The target, nucleoside 2-deoxyribosyltransferase from Bacillota: MKVYIASKYIAHKKINNEIYQALKNNGIDAFLPETINNNATDKENMLLVSEKCFSEIEICDIILAVCPFGKSVSCEIGYAIALKKKYFPNKKIIALNIDFKEEAMLYPYIDISVNGISELISVLKSIV

The starting binder, an antibody Fv: VH: EVQLVQSGAEVKKPGSSVKVSCKASGGRFIIAYFSWVRQAPGQGLEWMGVIKVLFGTTNYAQKFQGRVTITADESTSTAYMELSSLRSEDTAVYYCARSDNWVLAVSSWGQGTLVTVSS VL: NFMLTQPHSVSESPGKTVTISCTRSSGNIGVTGVQWYQQRPGSAPTTVIYESNKRPSGVPDRFSGSIDSSSNSASLTISGLKTEDEADYYCQSYNVFLKVVVFGGGTKLTVL

Predicted starting complex, target first:
């Protein structure tokens, strides 16, 4: 099982690290995009970051949306929805601390909502 | 581990085409990239092109654009390279190469297929 | 498109350290990194370094890779040189805009 952590890099730095450690401590493989982010502003470095992130979303079993989130995470979830619809129907989209119900392009596609890291771990173990 | 087994050696006449196969075992075929790399006698490695299996999308080296076609068949876990309008300078060993990332770092190499183009 | 330039040959004695360079002609070599492949005579290549400095399982830790941003180059370093290390070595990088692979010309390592 591999989890892609879709989260705001700076605003969620602390909770992102807590999630990553909790997954690792429970033997769950995870990708945290901020491990490749170098705050590049040139197009070549931006393509490095985005191409790596898209390739990790393609191979992940779970995309974890850490709420609240913005434009980049919304794009990552949209990509996962397309992959789920066309190629990988068993791919799961999990929202952590979901804070919206009125987004037609996002809310209907959340397979599971959890509150807090303990519930997240319990749910992930039940999927395995 | 992923193993790549290529089709056997071929002797071809100028102007003809060759299609080399690369059967993959192990790993997930759908998420892989397959490059084709050739090596003429006494020469270095020359990249020809790649297929991303998931989307069936290809990119080719400019030198081979219009002559090379790379395909993949998920049902048989096999990648193919077809080179048309063969010339004597196309005589080489042709390798398939699997990558698991978008920068195309090779994780597994096939054993190579010798293609000889002679009259 | 850019080129990767390697020395045509290098040699060194067993037990010593050798460094093979790979210089990229344009763009930043550090962005997509560099892979290194070993090819013994009559054999298919094998991967010895990926992502500039990482070793696949089974590759001895005496193989290491590095990037020097100031010279826009990568290096493969082999310490404790053994006669079995005698081979051709190729560096490889990726052009993110053209979406193509570039190989260096190769370096013949002789262990004397």

Binder residues carry H: for the heavy chain or L: for the light chain, and unprefixed residues belong to the target. Numbering is sequential along each chain, with no antibody scheme applied. Every structure and binding effect described here was computed, not measured.

The site was mostly helical. The light chain lay against Lys43, Glu44, Leu47 and Leu48, with a salt bridge from L:Arg24 to Glu44. CDR-H3 met Leu48, Glu51 and Lys52, while CDR-H1 and CDR-H2 covered Glu58, Ile59, Tyr87 and the loop residue Phe88. The starting design served as the first lead.

The first variant combined H:p.Phe55Ile, L:p.Asn28Arg and L:p.Val96Arg. H:Phe55 in CDR-H2 had rested on Tyr87, L:Asn28 in CDR-L1 had grazed Glu44, and L:Val96 in CDR-L3 had lain against Glu44 and Leu47. The model suggested that these swaps left affinity far lower than before. No reliable pose emerged, so the contacts could not explain the loss.

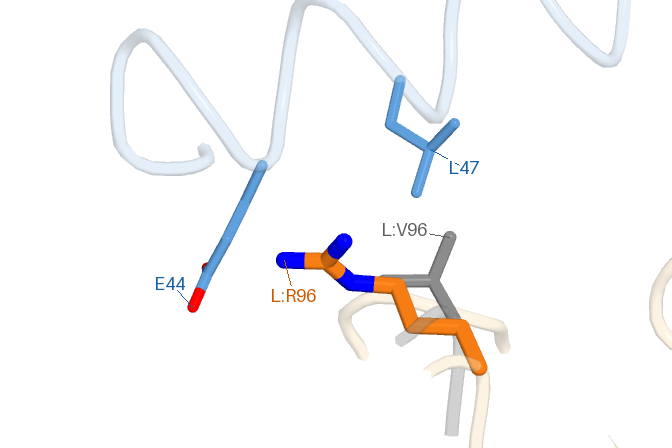
L:p.Val96Arg beside Glu44 and Leu47, with the old side chain gray, the new one orange and target residues blue. These views use one predicted model apiece and draw its polar contacts as dashes; the text follows the consensus of the predictions, so the two can differ.

H:p.Lys52Tyr replaced the CDR-H2 lysine that formed a salt bridge with Glu58. The binder with this swap was a weaker predicted hit than the current lead. Tyrosine lay against Glu58 and hydrogen-bonded to it, but a neutral hydroxyl probably could not replace a positive charge facing the carboxylate.

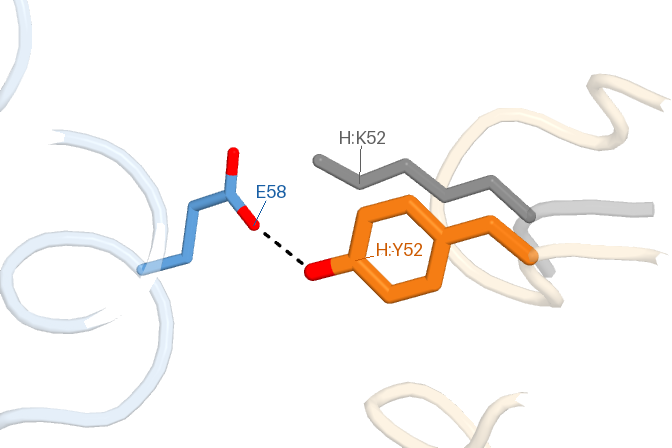
H:p.Lys52Tyr beside Glu58.

H:p.Trp102Phe changed the CDR-H3 ring that sat against Leu48, Glu51 and Lys52. The computed verdict was a gain, and this variant became the current lead. Phenylalanine kept the same partners, so the contacts offered no clear explanation. The smaller ring may have fitted the helix surface more easily.

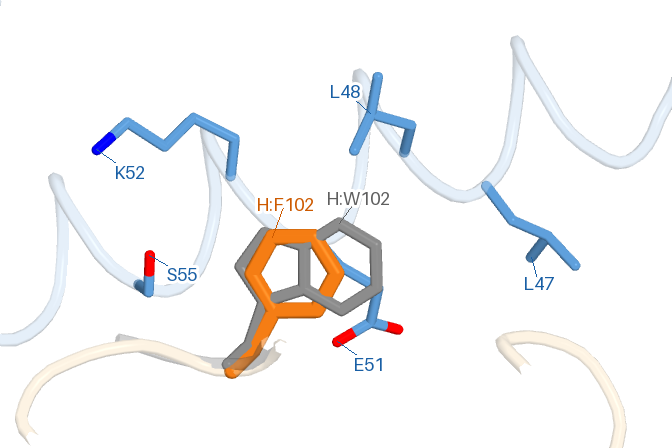
H:p.Trp102Phe among Leu47, Leu48, Glu51, Lys52 and Ser55.

Next came H:p.Lys52Gln, H:p.Leu54Phe and H:p.Phe102Asn. H:Lys52 had paired with Glu58, its CDR-H2 neighbor H:Leu54 had nestled among Glu58, Tyr87 and Phe88, and H:Phe102 had covered Leu48, Glu51 and Lys52. This variant was expected to bind far more weakly than the current lead. It could not be placed with confidence, and the effects of lost charge, added bulk and a missing ring could not be separated.

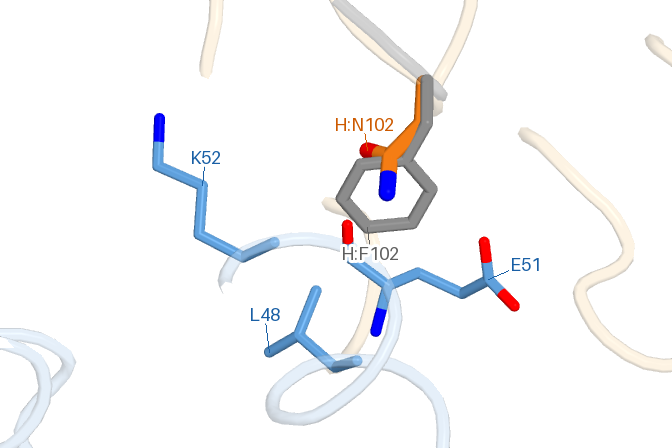
H:p.Phe102Asn laid onto the earlier design's pose, near Leu48, Glu51 and Lys52.

Another variant joined H:p.Phe102Tyr with L:p.Asn28His and L:p.Val31Thr. H:Phe102 had touched Leu48, Glu51 and Lys52; in CDR-L1, L:Asn28 had skimmed Glu44 and L:Val31 had met Glu44, Asn45 and Leu48. The model put affinity lower than before. Tyrosine hydrogen-bonded to the Leu48 backbone and contacted Glu51, Lys52 and Ser55. However, histidine found no lasting partner, threonine lost Asn45, and L:Phe97 slipped off Lys43. The new bond may not have repaid the cost of placing polar groups around Leu48.

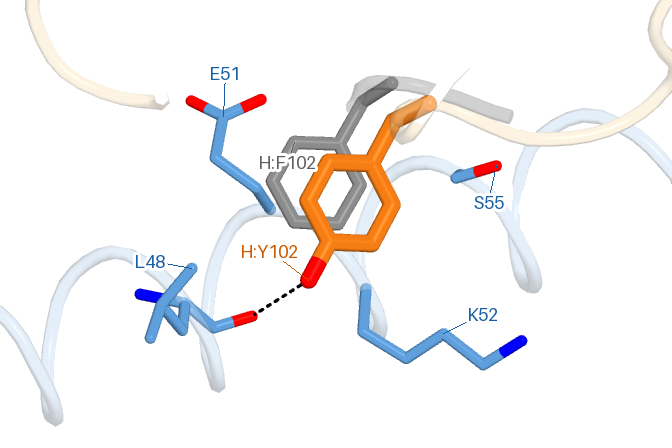
H:p.Phe102Tyr with Leu48, Glu51, Lys52 and Ser55.

H:p.Arg28Tyr, H:p.Phe55Leu and L:p.Val31Ile came together. H:Arg28 in CDR-H1 had brushed Ile59 and Phe88, H:Phe55 in this lead had spanned Glu58, Leu83 and Tyr87, and L:Val31 had met Glu44, Asn45 and Leu48. This binder was a far weaker predicted hit than the current lead. Tyrosine made no stable contact, leucine only grazed Tyr79, and isoleucine lost Asn45. Losing the aromatic packing of H:Phe55 was a plausible cause, though that swap was not isolated.

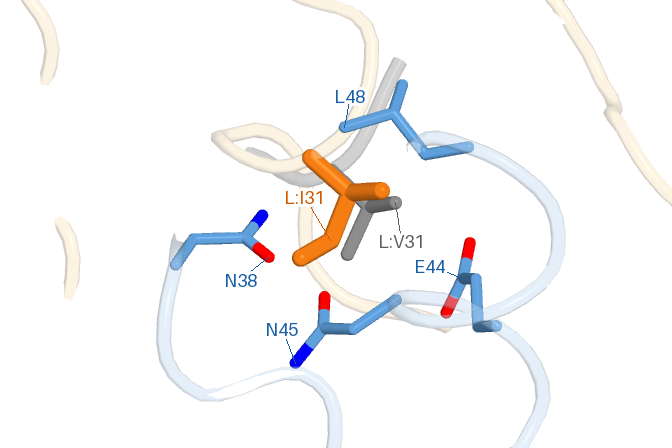
L:p.Val31Ile with Asn38, Glu44, Asn45 and Leu48.

H:p.Phe102Thr was paired with L:p.Val96Ile. The phenylalanine had covered Leu48, Glu51 and Lys52, and the valine Glu44 and Leu47. The prediction was a gain, and both swaps entered the current lead. Threonine retained only Glu51, while isoleucine kept the valine's partners and added Leu48. The light chain may have taken over hydrophobic surface that CDR-H3 vacated, but neither swap could be credited alone.

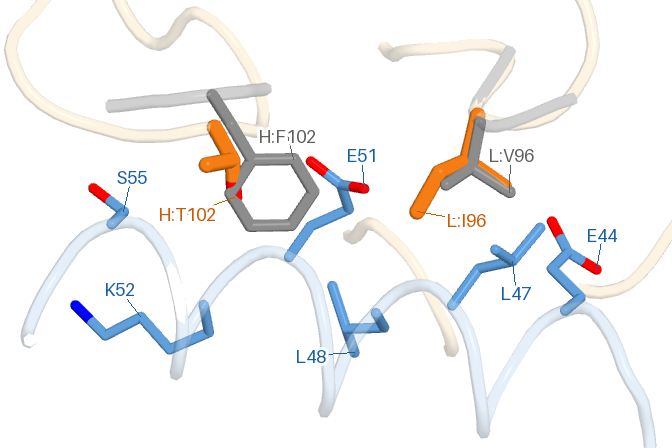
L:p.Val96Ile and H:p.Phe102Thr with Glu44, Leu47, Leu48, Glu51, Lys52 and Ser55.

The next variant carried H:p.Arg28Lys, H:p.Ile31Phe and the reversal L:p.Ile96Val. In the current lead, H:Arg28 hydrogen-bonded to the Ile59 backbone, H:Ile31 in CDR-H1 touched Ile59, and L:Ile96 met Glu44, Leu47 and Leu48. The variant was expected to bind more strongly, and all three swaps were carried forward. Lysine held no steady contact and valine gave up Leu48, but phenylalanine reached across Glu58, Ile59 and Phe88. Its broader coverage may have outweighed those losses, although the swaps were only assessed together.

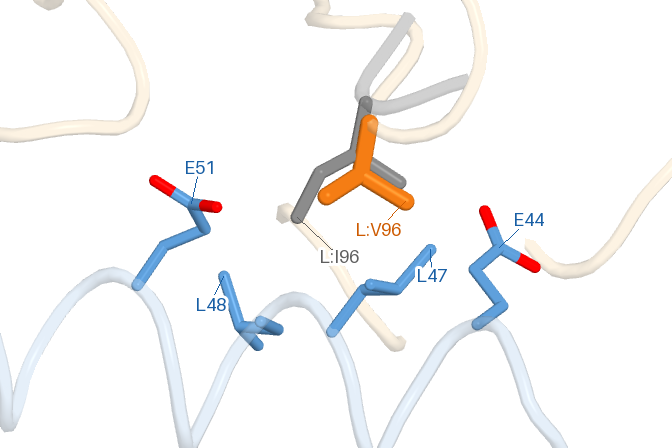
L:p.Ile96Val with Glu44, Leu47, Leu48 and Glu51.

H:p.Leu54Phe, now on its own, replaced the leucine lying among Glu58, Tyr87 and Phe88. The model suggested that it left affinity far lower than before. There was no trustworthy pose to inspect, but a larger, rigid ring may not have fitted beside the target's aromatic side chains.

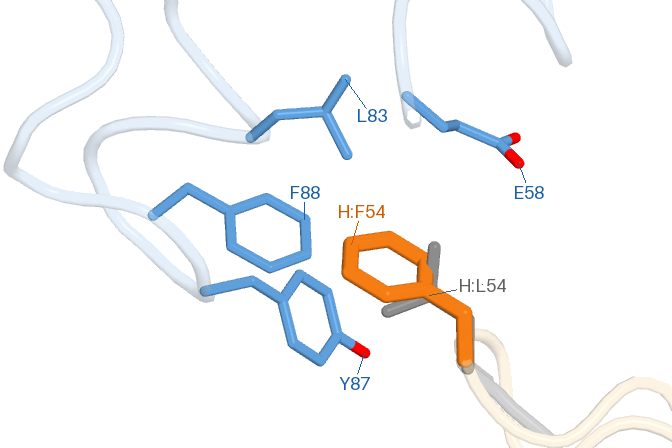
H:p.Leu54Phe laid onto the earlier design's pose, near Glu58, Leu83, Tyr87 and Phe88.

H:p.Leu54Arg was combined with L:p.Val31Tyr and L:p.Thr32Phe. H:Leu54 had contacted Glu58, Tyr87 and Phe88, L:Val31 had met Glu44, Asn45 and Leu48, and neighboring L:Thr32 had just reached Leu48. The resulting binder was a far weaker modelled hit than the current lead.

Arginine formed a salt bridge with Glu58, hydrogen-bonded to Ser55 and kept Phe88, but lost Tyr87. Tyrosine hydrogen-bonded to Asp42 and left Leu48 to the new phenylalanine. Elsewhere, H:Asn101 gained contact with Ser55 and Ile59 and L:Asn28 gained a backbone hydrogen bond with Glu44, while H:Thr102 lost Glu51. Polar groups must shed water to pair up, so the added bonds may have been worth less than the packing they displaced.

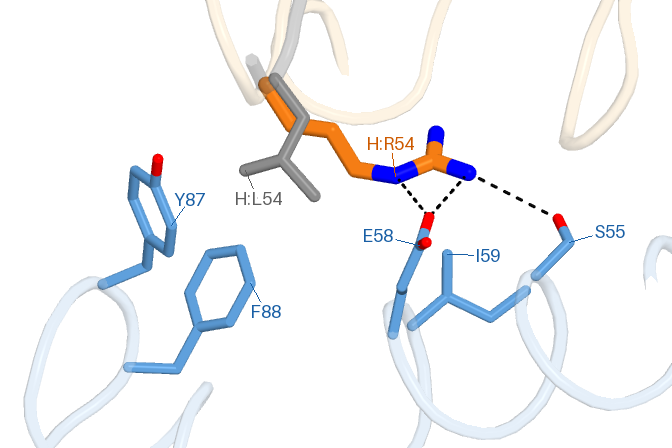
H:p.Leu54Arg with Ser55, Glu58, Ile59, Tyr87 and Phe88.

H:p.Tyr33Ile and H:p.Leu54Ile changed a CDR-H1 tyrosine that skimmed Ser55 and the leucine against Glu58, Tyr87 and Phe88. The computed verdict was a large loss. H:Ile33 had no persistent contact, and H:Ile54 kept Glu58 and Phe88 but not Tyr87. Branching closer to the backbone may have spoiled the fit, though removing the tyrosine could also have mattered.

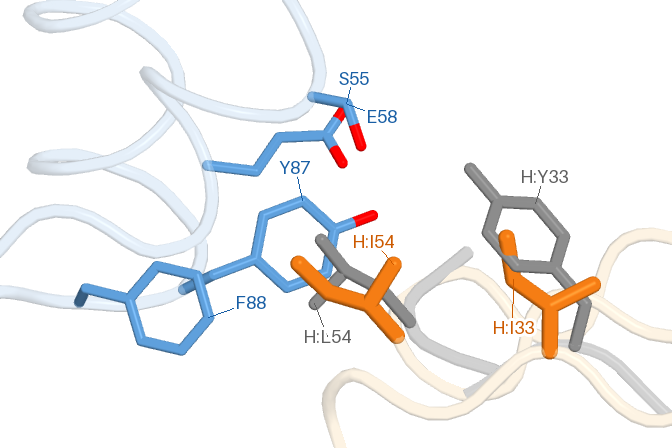
H:p.Leu54Ile and H:p.Tyr33Ile with Ser55, Glu58, Tyr87 and Phe88.

H:p.Phe31Met exchanged the ring spanning Glu58, Ile59 and Phe88 for a flexible chain. This variant was expected to bind more weakly than the current lead. Methionine held Glu58 and Ile59 but missed Phe88, suggesting that contact between the aromatic rings was useful.

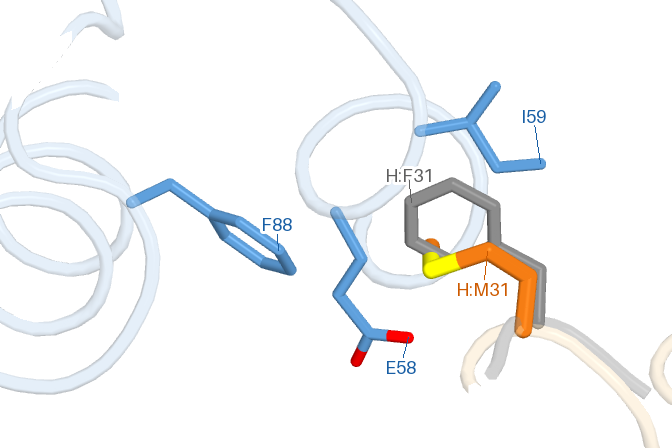
H:p.Phe31Met with Glu58, Ile59 and Phe88.

L:p.Phe97Tyr added a hydroxyl to the CDR-L3 ring resting on Lys43, Glu44 and Leu47. The model left affinity about where it was, and the swap was not kept. Tyrosine preserved that packing and hydrogen-bonded to the Glu44 backbone, perhaps just repaying the cost of taking its hydroxyl out of water.

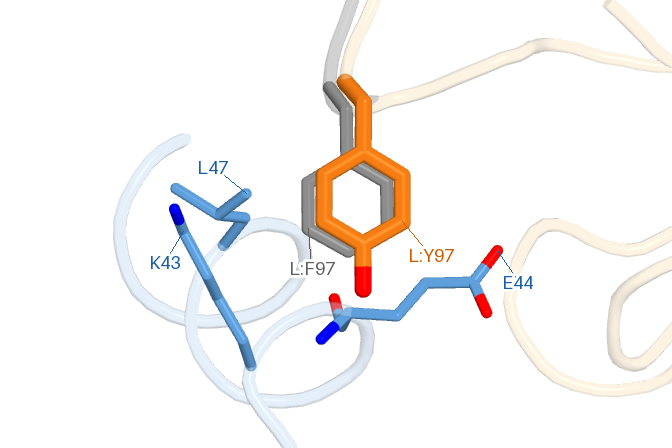
L:p.Phe97Tyr with Lys43, Glu44 and Leu47.

H:p.Phe31Tyr and L:p.Val96Thr each introduced a hydroxyl. H:Phe31 had covered Glu58, Ile59 and Phe88, and L:Val96 had touched Glu44 and Leu47. The binder with both was a weaker predicted hit than the current lead. Tyrosine lost Glu58, while threonine hydrogen-bonded to Glu44 but lost Leu47. Nonpolar packing probably served better at one or both positions.

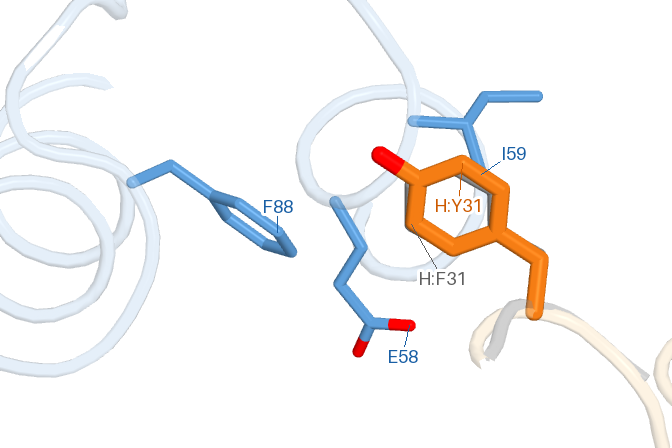
H:p.Phe31Tyr with Glu58, Ile59 and Phe88.

L:p.Asn28Gly and L:p.Thr32Arg altered residues that had lightly touched Glu44 and Leu48, respectively. The predicted verdict was roughly neutral, and the current lead stayed. Glycine still grazed Glu44, and arginine brushed Thr35 and Ile36. L:Val96 gained Leu48 as L:Val31 lost Glu44 and Asn45, shifts that may have offset one another.

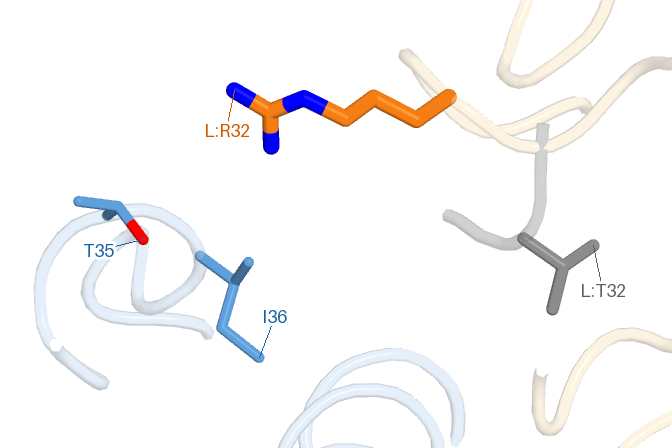
L:p.Thr32Arg near Thr35 and Ile36, with the old binder laid onto the new pose.

H:p.Phe31Ile came with L:p.Thr32Tyr and L:p.Phe97Gly. H:Phe31 had spanned Glu58, Ile59 and Phe88, L:Thr32 had skimmed Leu48, and L:Phe97 had covered Lys43, Glu44 and Leu47. The variant was expected to bind far more weakly than the current lead. Tyrosine lay against Glu44 and Leu48 and hydrogen-bonded to the former, but isoleucine reached only Ile59 and glycine held nothing steadily. H:Phe55 also lost Leu83, and Glu44 lost both L:Val31 and its salt bridge with L:Arg24. Removing rings from both ends of the site probably loosened the whole interface.

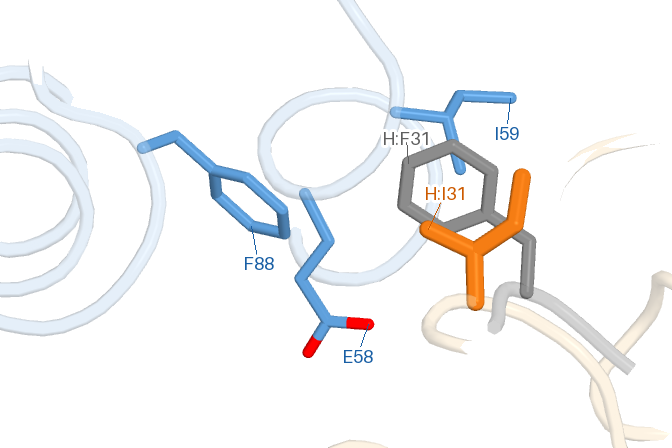
H:p.Phe31Ile with Glu58, Ile59 and Phe88.

The best design overall differed from the start by H:p.Arg28Lys, H:p.Ile31Phe and H:p.Trp102Thr. It had a confidently modelled interface and was predicted to bind far better than the starting design.

Its sequence: VH: EVQLVQSGAEVKKPGSSVKVSCKASGGKFIFAYFSWVRQAPGQGLEWMGVIKVLFGTTNYAQKFQGRVTITADESTSTAYMELSSLRSEDTAVYYCARSDNTVLAVSSWGQGTLVTVSS VL: NFMLTQPHSVSESPGKTVTISCTRSSGNIGVTGVQWYQQRPGSAPTTVIYESNKRPSGVPDRFSGSIDSSSNSASLTISGLKTEDEADYYCQSYNVFLKVVVFGGGTKLTVL

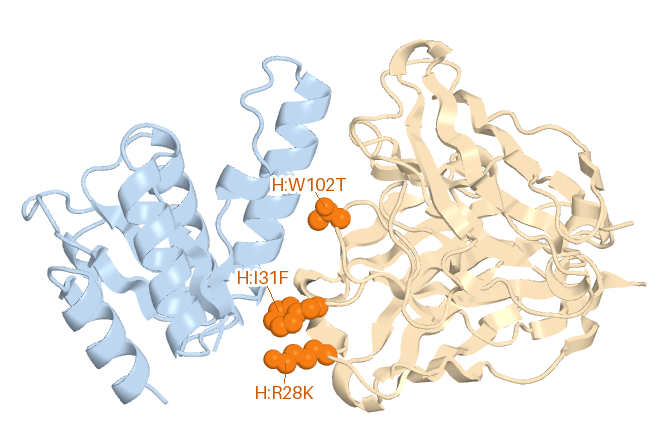
The whole final complex, with the target pale blue, the binder pale orange and side chains that differ from the start as orange spheres.

The predictions favored close nonpolar packing around Ile59, Leu83, Tyr87 and Phe88, supplied by H:Phe31, H:Leu54 and H:Phe55, together with the positive charge of H:Lys52 facing Glu58. Single swaps supported the choices at H:31, H:52 and H:54, whereas the case for H:Phe55 rested on combined changes. At H:102, phenylalanine was preferred to tryptophan, and the best design managed with a small threonine against Glu51.

On the light chain, they favored small nonpolar residues at L:31 and L:96 near Leu47 and Leu48, and either phenylalanine or tyrosine at L:97. L:Arg24 paired with Glu44 but was never varied, while L:28 and L:32 tolerated some change. The predictions argued against replacing H:Leu54, neutralizing H:Lys52, stripping the rings from H:31, H:55 or L:97, and trading well-fitted nonpolar contacts for extra hydrogen bonds.